A surface tryptophan is the landmark of this site: large, flat and aromatic, on a strand of the target, a DUF2218 domain-containing protein from Gammaproteobacteria. What should a small binder place around it? We begin with one 64-residue design and edit it in rounds, always working from the best design so far, the parent. Structures and outcomes alike are computed, not measured, so experiments might show different binding effects.

Target sequence: MTADDKVKPFSLISAMTSEQKESNEFELADAETGLGENVREAIINTPKASMYLQKMCRHFTHRVPAHWNAQRGKVFFDMGWCFMTATEQELKVRCEAHSEAELEEILETLKRHFDRFALKDQLVLSWL

Starting design, the first parent: MRRRYRFRYPNGILEVEIDGDWVWMIFTANNPDEESAGARAPLREFPAAMERMEREYVREYAEQ

The predicted pose of the binder on its target:
């Protein structure tokens, strides 16, 4: 068995070159493409949207690959992915997974971390 | 045993943490419009992973 090779975060970083990042544009995964494959979104209204986006993406690099800038971020979970965008007033989070059970796991993980990070601002992530 | 290293580059900071047979690497760009990235990998892959991180995100001088 090659279980020790199933986690290759650095190879995923290499695959996340400009070419990979372009093909995974945040807006490419529209709801219709993901409708038959478990998709969920959340919207948080806050003037700190970019700060939370970066804090979330940076945090998850301890477990899975992620890349981001001040306006967009992507986190690559083993069984799905999370896209985030930030405007001056809005953080949008979109998750997609290979199954409903895996999606629910990603949603719970993201909510738990966001709510902890945003406790002082009294913000809560609520899935739509 | 966990060891942590921090490297300053003109365009950002690279953090590396080694814990057992695993390494975590994160590059945080100074300019918010530039991309930051991070991940973890098996320690045996660190030389190749470092080279790729530097090619894709790190700059060795203030301007390019």
């Amino acid at each position: 068995m090659t279980a020790d090779d199933k986690v290759k975060p650095f190879s995923l970083i290499s695959a996340m070159t400009s070419e990979q990042k372009e093909s995974n544009e945040f807006e490419l995964a529209d709801a219709e493409t993901g409708l038959g494959e478990n998709v969920r979104e959340a919207i948080i209204n806050t003037p700190k949207a970019s700060m939370y986006l970066q804090k979330m993406c940076r945090h998850f690099t301890h477990r899975v690959p992620a890349h981001w800038n001040a306006q967009r971020g992507k986190v690559f979970f083993d069984m799905g992915w999370c896209f985030m965008t930030a405007t001056e007033q809005e953080l949008k989070v979109r998750c997609e997974a290979h199954s409903e059970a895996e999606l629910e796991e990603i949603l719970e993980t993201l909510k738990r971390h966001f709510d902890r990070f945003a406790l002082k601002d009294q913000l809560v992530l609520s899935w739509l | 045993m966990r060891r942590r290293y921090r490297f300053r580059y003109p365009n950002g900071i690279l953090e590396v943490e080694i814990d057992g047979d695993w390494v975590w690497m994160i590059f945080t760009a100074n300019n918010p419009d530039e991309e930051s990235a991070g991940a973890r990998a098996p320690l045996r892959e660190f030389p190749a992973a470092m080279e790729r991180m530097e090619r894709e995100y790190v700059r060795e001088y203030a301007e390019q």

The tryptophan is the target's Trp68. Around it lie the target's Arg58, Thr61 and His62 on helices, and Ala66, His67 and Asn69 on strands.

**Trial 1: strands 2 and 3, and the loop**

Q: Does the Glu17Lys, Ile26Val, Pro32Gln, Glu35Gln variant represent an improvement in binding to the target?

A: No, a large predicted regression; the parent stays. In the parent, strand residue Ile26 packs against the target's Arg58 and Trp68. In the loop, Pro32 shares a backbone hydrogen bond with the target's Ala70, and Glu35 hydrogen-bonds to the target's His67. Glu17 has no steady contact. The edited design settles into no reliable placement, so no edit can be singled out. Valine is smaller than isoleucine, which may leave Trp68 less well covered.

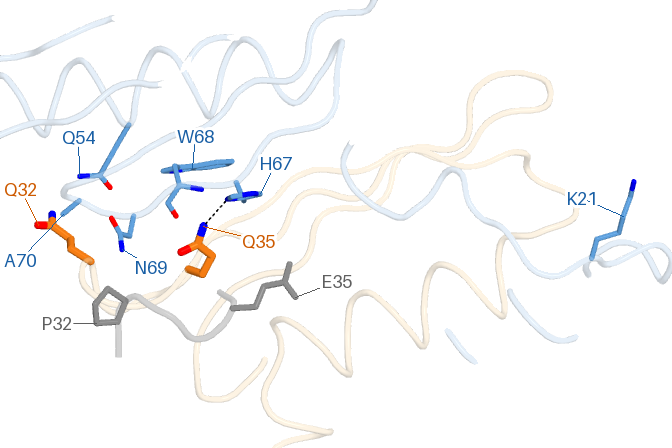
Glu35Gln and Pro32Gln near the target's His67, Trp68, Asn69 and Ala70, with the old side chains gray, the new ones orange and the target's residues blue. Dashes in these pictures mark polar contacts in a single prediction; the description keeps to bonds found in a majority of the models.

**Trial 2: two loop glutamates**

Q: Would Glu34Asp and Glu45Pro together make the binder better?

A: Probably not; it looks worse in the prediction, and the parent stays. Glu34 only grazes the target's Trp68 and Asn69, and Asp34 does the same. Position 45 has no steady contact before or after. The binder shifts, and its Phe27 now packs on the target's Phe10, yet the result is still a loss. The contacts don't explain it.

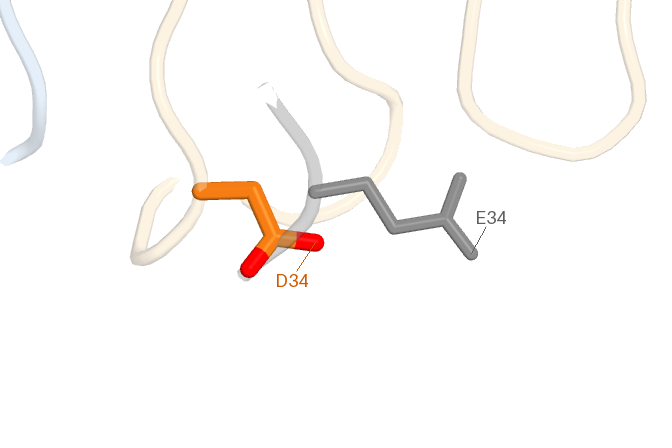
Glu34Asp, with the old binder laid onto the new pose and no target residue close enough to be drawn.

**Trial 3: charges on strand 2, a core swap on strand 3**

Q: Say we engineered Glu15Lys, Glu17Lys, Val23Glu and Ile26Phe into the binder. Gain, loss, or no real change in binding?

A: Loss, predicted to be large, so the parent stays. Glu15 forms a salt bridge with the target's Arg58, and Ile26 packs on that arginine and on Trp68. Glu17 and Val23 touch nothing steadily. No dependable pose emerges for the edited design. Lys15 would set positive charge against positive charge at Arg58, a likely part of the trouble, though four edits came together.

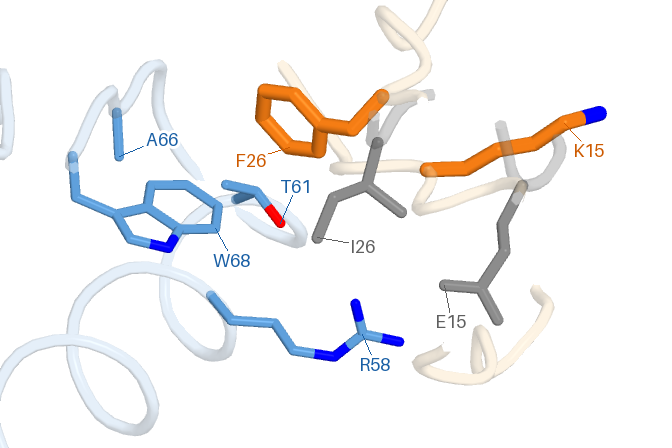
Ile26Phe and Glu15Lys near the target's Arg58, Thr61, Ala66 and Trp68.

**Trial 4: a glycine on strand 4 and three charged positions**

Q: Do Glu17Arg, Glu35Asp, Gly38Ala and Arg52Lys bring about stronger binding than that of the parent?

A: No, binding weakens by a large margin in the prediction; the parent stays. Asp35 hydrogen-bonds to the target's Asn69 instead of His67. Ala38 keeps its backbone hydrogen bond with the target's Ala66 and adds packing on Thr61. Arg17 merely grazes His62, and helix residue 52 trades the target's Ser14 for Met16. Meanwhile the binder shifts, and its unedited Trp24 loses both its hydrogen bonds and its packing at the target's Thr61. That loss may outweigh the new contacts.

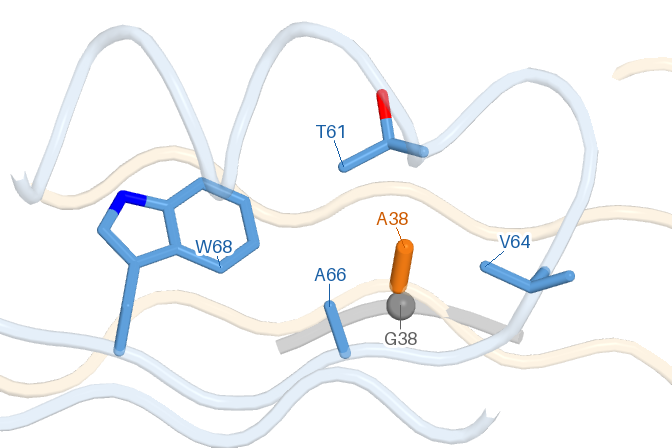
Gly38Ala near the target's Thr61, Val64, Ala66 and Trp68, with the old binder laid onto the new pose.

**Trial 5: strand 4 and the tail**

Q: Does the Ala39Met, Tyr61Glu variant represent an improvement in binding to the target?

A: Yes, a predicted improvement, and this design becomes the parent. On strand 4, Ala39 packs only on the target's Pro65; Met39 packs on Leu12 and Met16 as well. Methionine is longer and still nonpolar, which probably suits this greasy patch. Position 61, near the chain's end, has no steady contact either way. The two edits were never separated, so the credit remains shared.

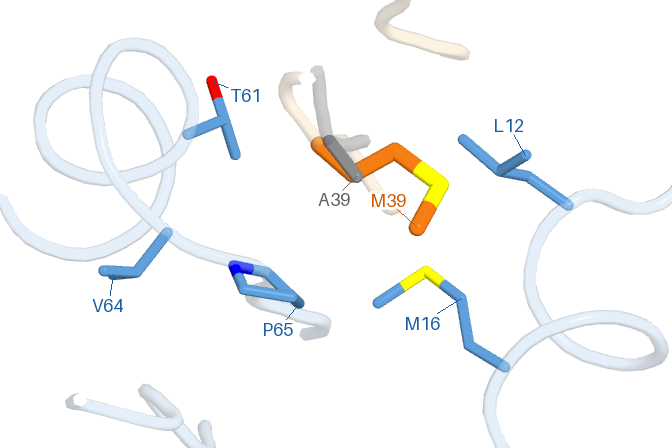
Ala39Met near the target's Leu12, Met16, Thr61, Val64 and Pro65.

**Trial 6: aromatic swaps and a loop histidine**

Q: Would Tyr9Leu, Phe27Tyr, Glu35His and Met39Phe make the binder better?

A: Probably not; it looks worse in the prediction, and the parent stays. Tyr9 packs on the target's Pro9, but Leu9 holds nothing steadily. Tyr27 gains packing on the target's Ile13. Phe39 keeps Met16 and Pro65 but drops Leu12. In the new parent, Glu35 packs on Ile13 and its side chain hydrogen-bonds to Trp68's backbone; His35 only grazes the site. Losing that hydrogen bond may matter, but the edits came as a group.

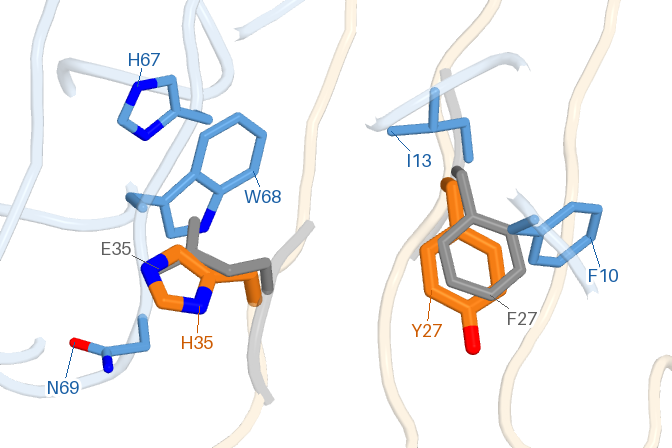
Glu35His and Phe27Tyr near the target's Phe10, Ile13, His67, Trp68 and Asn69.

**Trial 7: a shorter acid and a new lysine**

Q: Say we engineered Asn11Asp, Glu15Asp, Met25Lys and Glu54Met into the binder. Gain, loss, or no real change in binding?

A: Loss, again a large one by prediction; the parent stays. Asn11 packs on the target's Pro9, Glu15 pairs with Arg58, Met25 lightly brushes Leu12, and Glu54 is out of contact. The edited design has no trustworthy pose. Asp15 keeps the negative charge on a shorter side chain, so it may reach Arg58 less easily.

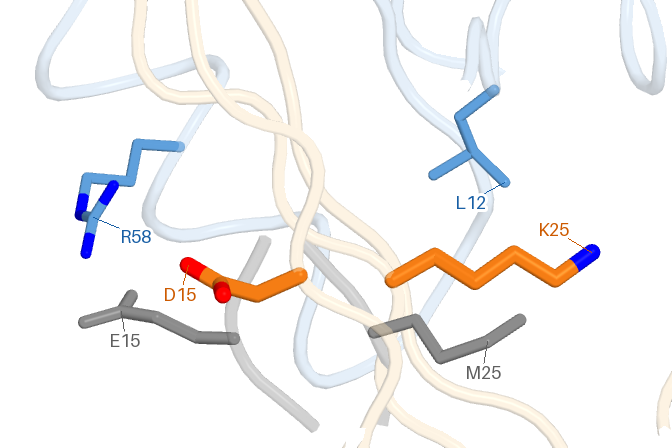
Met25Lys and Glu15Asp near the target's Leu12 and Arg58.

**Trial 8: four positions from strand to helix**

Q: Do Tyr9Trp, Phe27Met, Pro32Tyr and Met53Arg bring about stronger binding than that of the parent?

A: No, binding weakens, with a large predicted drop; the parent stays. Tyr9 packs on the target's Pro9, Phe27 skims Phe10, Pro32 holds its backbone hydrogen bond with Ala70, and helix residue Met53 has no steady contact. After the edits, the prediction can't place the binder reliably. The contacts don't show which edit is to blame.

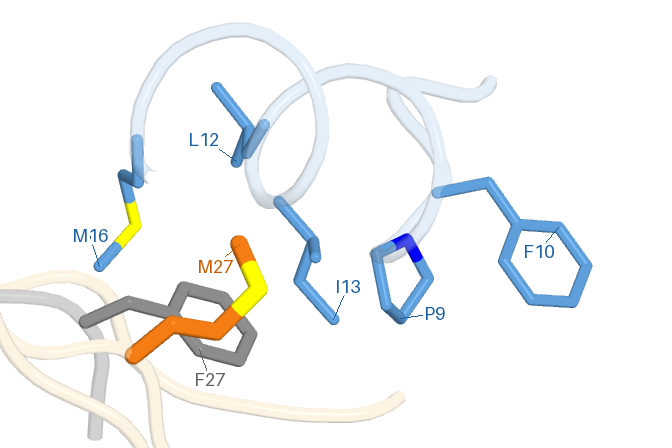
Phe27Met near the target's Pro9, Phe10, Leu12, Ile13 and Met16.

**Trial 9: a proline on strand 4**

Q: Does the Tyr9Gln, Ala37Pro, Met53Leu, Tyr57Lys variant represent an improvement in binding to the target?

A: No, a large regression by prediction, and the parent stays. Ala37 sits mid-strand, packing on the target's Leu12, Ile13 and His67, while Tyr9 packs on Pro9. Helix residues 53 and 57 have no steady contact in the parent. The edited design yields no dependable pose. Proline usually fits poorly inside a strand, so Pro37 is a reasonable suspect, though not an isolated one.

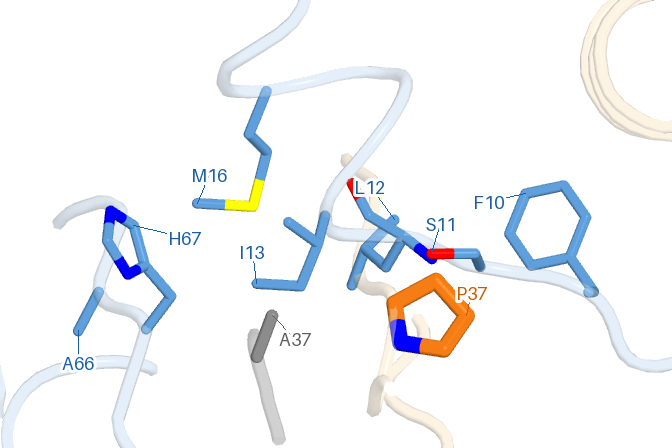
Ala37Pro near the target's Phe10, Ser11, Leu12, Ile13, Met16, Ala66 and His67.

**Trial 10: two tyrosines, an arginine and a phenylalanine**

Q: Would Tyr9Phe, Met25Arg, Met39Tyr and Glu61Tyr make the binder better?

A: Probably not; it looks worse in the prediction, so the parent stays. Yet contacts are gained. Phe9 packs on the target's Val7 and Phe10, Arg25's side chain hydrogen-bonds to Ala15's backbone, and Tyr39 packs on Ala15, Met16 and Gln20. Position 61 still touches nothing steadily. But Tyr39 gives up Leu12 and Pro65, and as the binder shifts, Trp24 loses its contacts with Thr61. As in trial 4, that loss may cost more than the gains return.

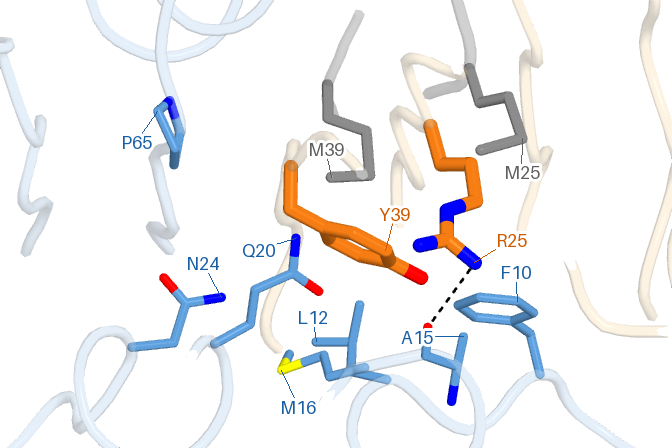
Met39Tyr and Met25Arg near the target's Phe10, Leu12, Ala15, Met16, Gln20, Asn24 and Pro65.

**Trial 11: the loop acid and the serine beside Trp68**

Q: Say we engineered Tyr9Ile, Glu35Leu, Ser36Tyr and Met53Phe into the binder. Gain, loss, or no real change in binding?

A: Loss, and the predicted drop is large; the parent stays. Ser36 packs on the target's Trp68 and shares a backbone hydrogen bond with it. Glu35's side chain bonds to that tryptophan's backbone too. Tyr9 packs on Pro9, and Met53 is idle. No reliable pose survives the edits. Leucine's side chain cannot hydrogen-bond as glutamate's does, which probably hurts at position 35.

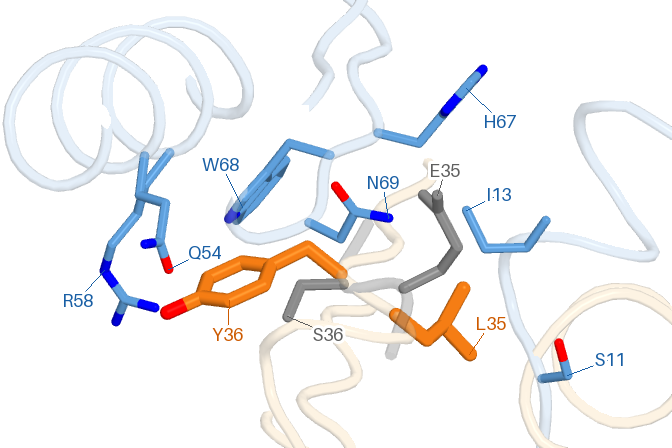
Ser36Tyr and Glu35Leu near the target's Ser11, Ile13, Gln54, Arg58, His67, Trp68 and Asn69.

**Trial 12: edits around the rim**

Q: Do Tyr9His, Glu34Arg, Glu54Ser and Glu61Phe bring about stronger binding than that of the parent?

A: No, predicted binding weakens, and the parent stays. His9 loses the packing on the target's Pro9. Arg34 grazes Gln20 as well as Trp68 and Asn69, but holds none firmly. Positions 54 and 61 stay out of contact. Elsewhere, the binder's Asp33 loses its hydrogen bond to the target's Gln71, and Met39 lets go of Met16. These losses may contribute, but no single edit can be blamed.

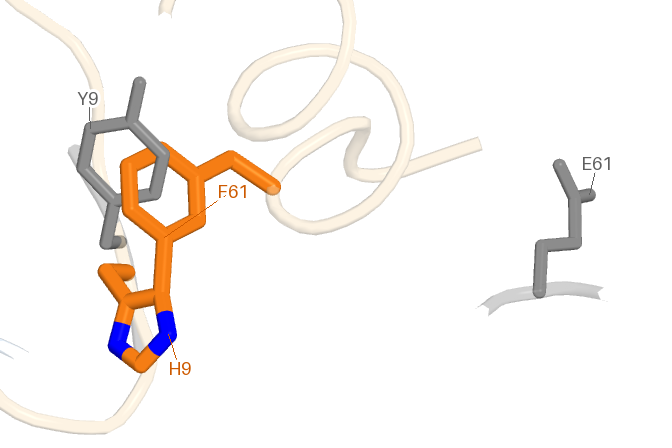
Glu61Phe and Tyr9His, with the old binder laid onto the new pose and no target residue close enough to be drawn.

**Trial 13: the binder's own tryptophan**

Q: Does the Trp24Gln, Ala37Phe, Arg52His, Glu60Gln variant represent an improvement in binding to the target?

A: No, a predicted regression; the parent stays. Trp24 hydrogen-bonds to the target's Thr61 and packs on Thr61 and His62. Gln24 hydrogen-bonds to His62 and packs there, but leaves Thr61. Phe37 exchanges Ile13 for Phe10 while keeping Leu12 and His67. Positions 52 and 60 have no steady contact. Glutamine lacks tryptophan's broad aromatic surface, a plausible cause, though Phe37 changed alongside it.

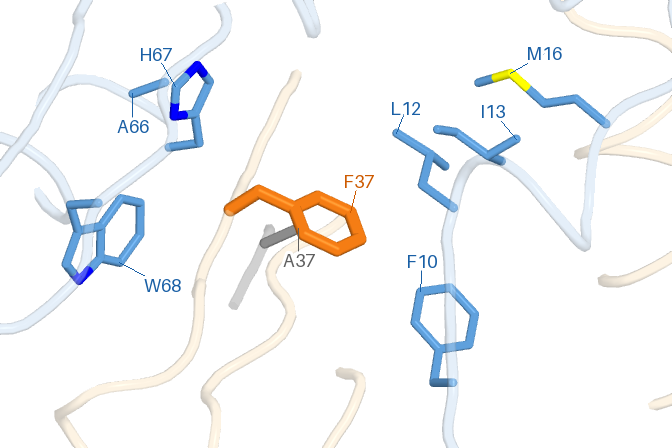
Ala37Phe near the target's Phe10, Leu12, Ile13, Met16, Ala66, His67 and Trp68.

**Trial 14: strand 3 and the helix end**

Q: Would Ile26Leu, Glu54Gln, Tyr57Phe and Glu60Leu make the binder better?

A: Probably, yes: the prediction favors it, and this design becomes the parent. Leu26 packs on the target's Arg58 and Trp68, just as Ile26 did. Tyr57 had no steady contact, whereas Phe57 packs on His67 and Phe76. Positions 54 and 60 remain out of contact, and Met39 loses Met16. Phenylalanine, aromatic without tyrosine's polar hydroxyl, may suit that spot, but the credit belongs to the group.

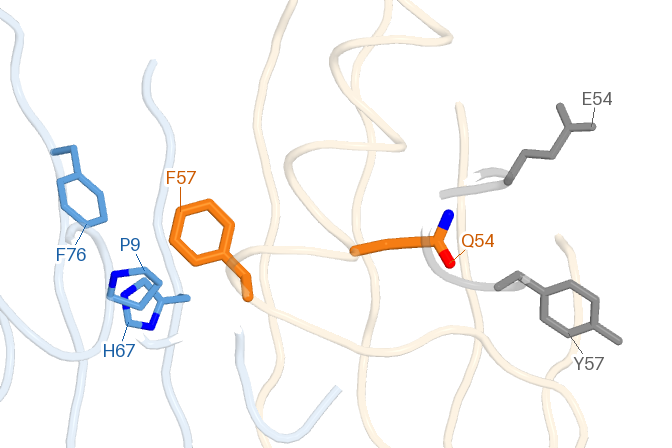
Tyr57Phe and Glu54Gln near the target's Pro9, His67 and Phe76.

**Trial 15: strand 4 and two helix positions**

Q: Say we engineered Ser36Leu, Arg40Asp, Arg55Lys and Glu56Ile into the binder. Gain, loss, or no real change in binding?

A: Loss, large by prediction, so the parent stays. Ser36 packs on and backbone-bonds with the target's Trp68, and Arg40 packs on His62. Positions 55 and 56 have no steady contact. The edited design has no confident placement. Leucine is bulkier than serine and may crowd the strand beside Trp68, as tyrosine may have done, but neither was tested alone.

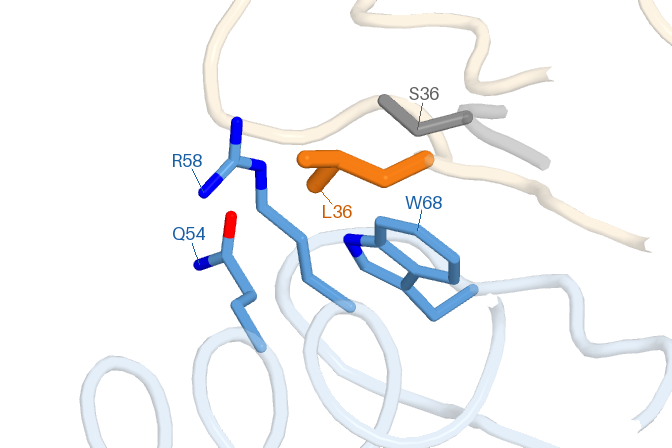
Ser36Leu near the target's Gln54, Arg58 and Trp68.

**Trial 16: two arginines away from the contacts**

Q: Do Arg55Met and Arg59Met bring about stronger binding than that of the parent?

A: No, predicted binding weakens; the parent stays. Neither arginine touches the target steadily, and neither methionine does. The binder shifts, however, and Phe57 loses its packing on the target's Phe76. That lost contact may account for part of the drop; why these edits cause it, the contacts don't say.

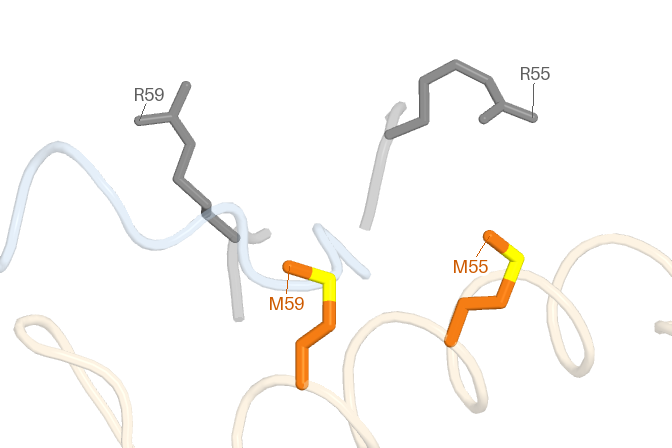
Arg59Met and Arg55Met, with the old binder laid onto the new pose and no target residue close enough to be drawn.

**What this target wants**

The best design overall is the one from trial 14, predicted to be far better than the start: MRRRYRFRYPNGILEVEIDGDWVWMLFTANNPDEESAGMRAPLREFPAAMERMQREFVRLEAEQ

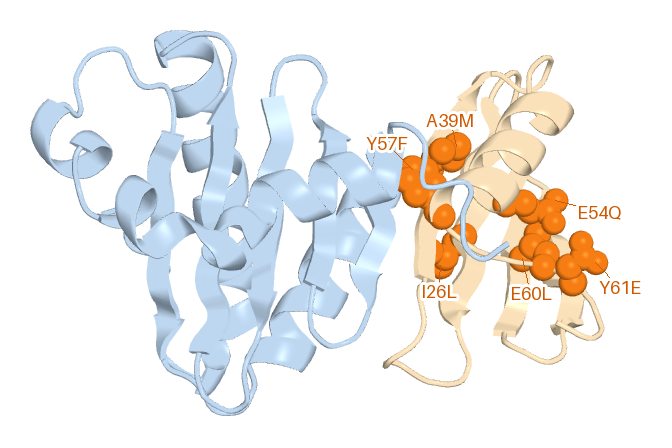
The whole final complex, with the target pale blue, the binder pale orange, and the side chains that differ from the start shown as orange spheres.

The predictions favor a binder that surrounds the target's Trp68. Position 26 wants a nonpolar side chain of isoleucine or leucine size; the groups carrying valine or phenylalanine fared badly. Position 36 seems to want small serine, and position 37 small alanine. Gly38 supplies a backbone hydrogen bond and is best left alone. Position 39 favors long, flexible methionine over phenylalanine or tyrosine.

Trp24 looks worth keeping for Thr61 and His62, as does Phe57 for His67 and Phe76. In the loop, keep Pro32, Asp33 and Glu35: every group that replaced Glu35 lost. Avoid positive charge facing Arg58, and proline within strand 4. Even quiet positions can matter, as the paired arginine edits suggest. Since edits nearly always came in groups, treat each of these as a lead to test alone.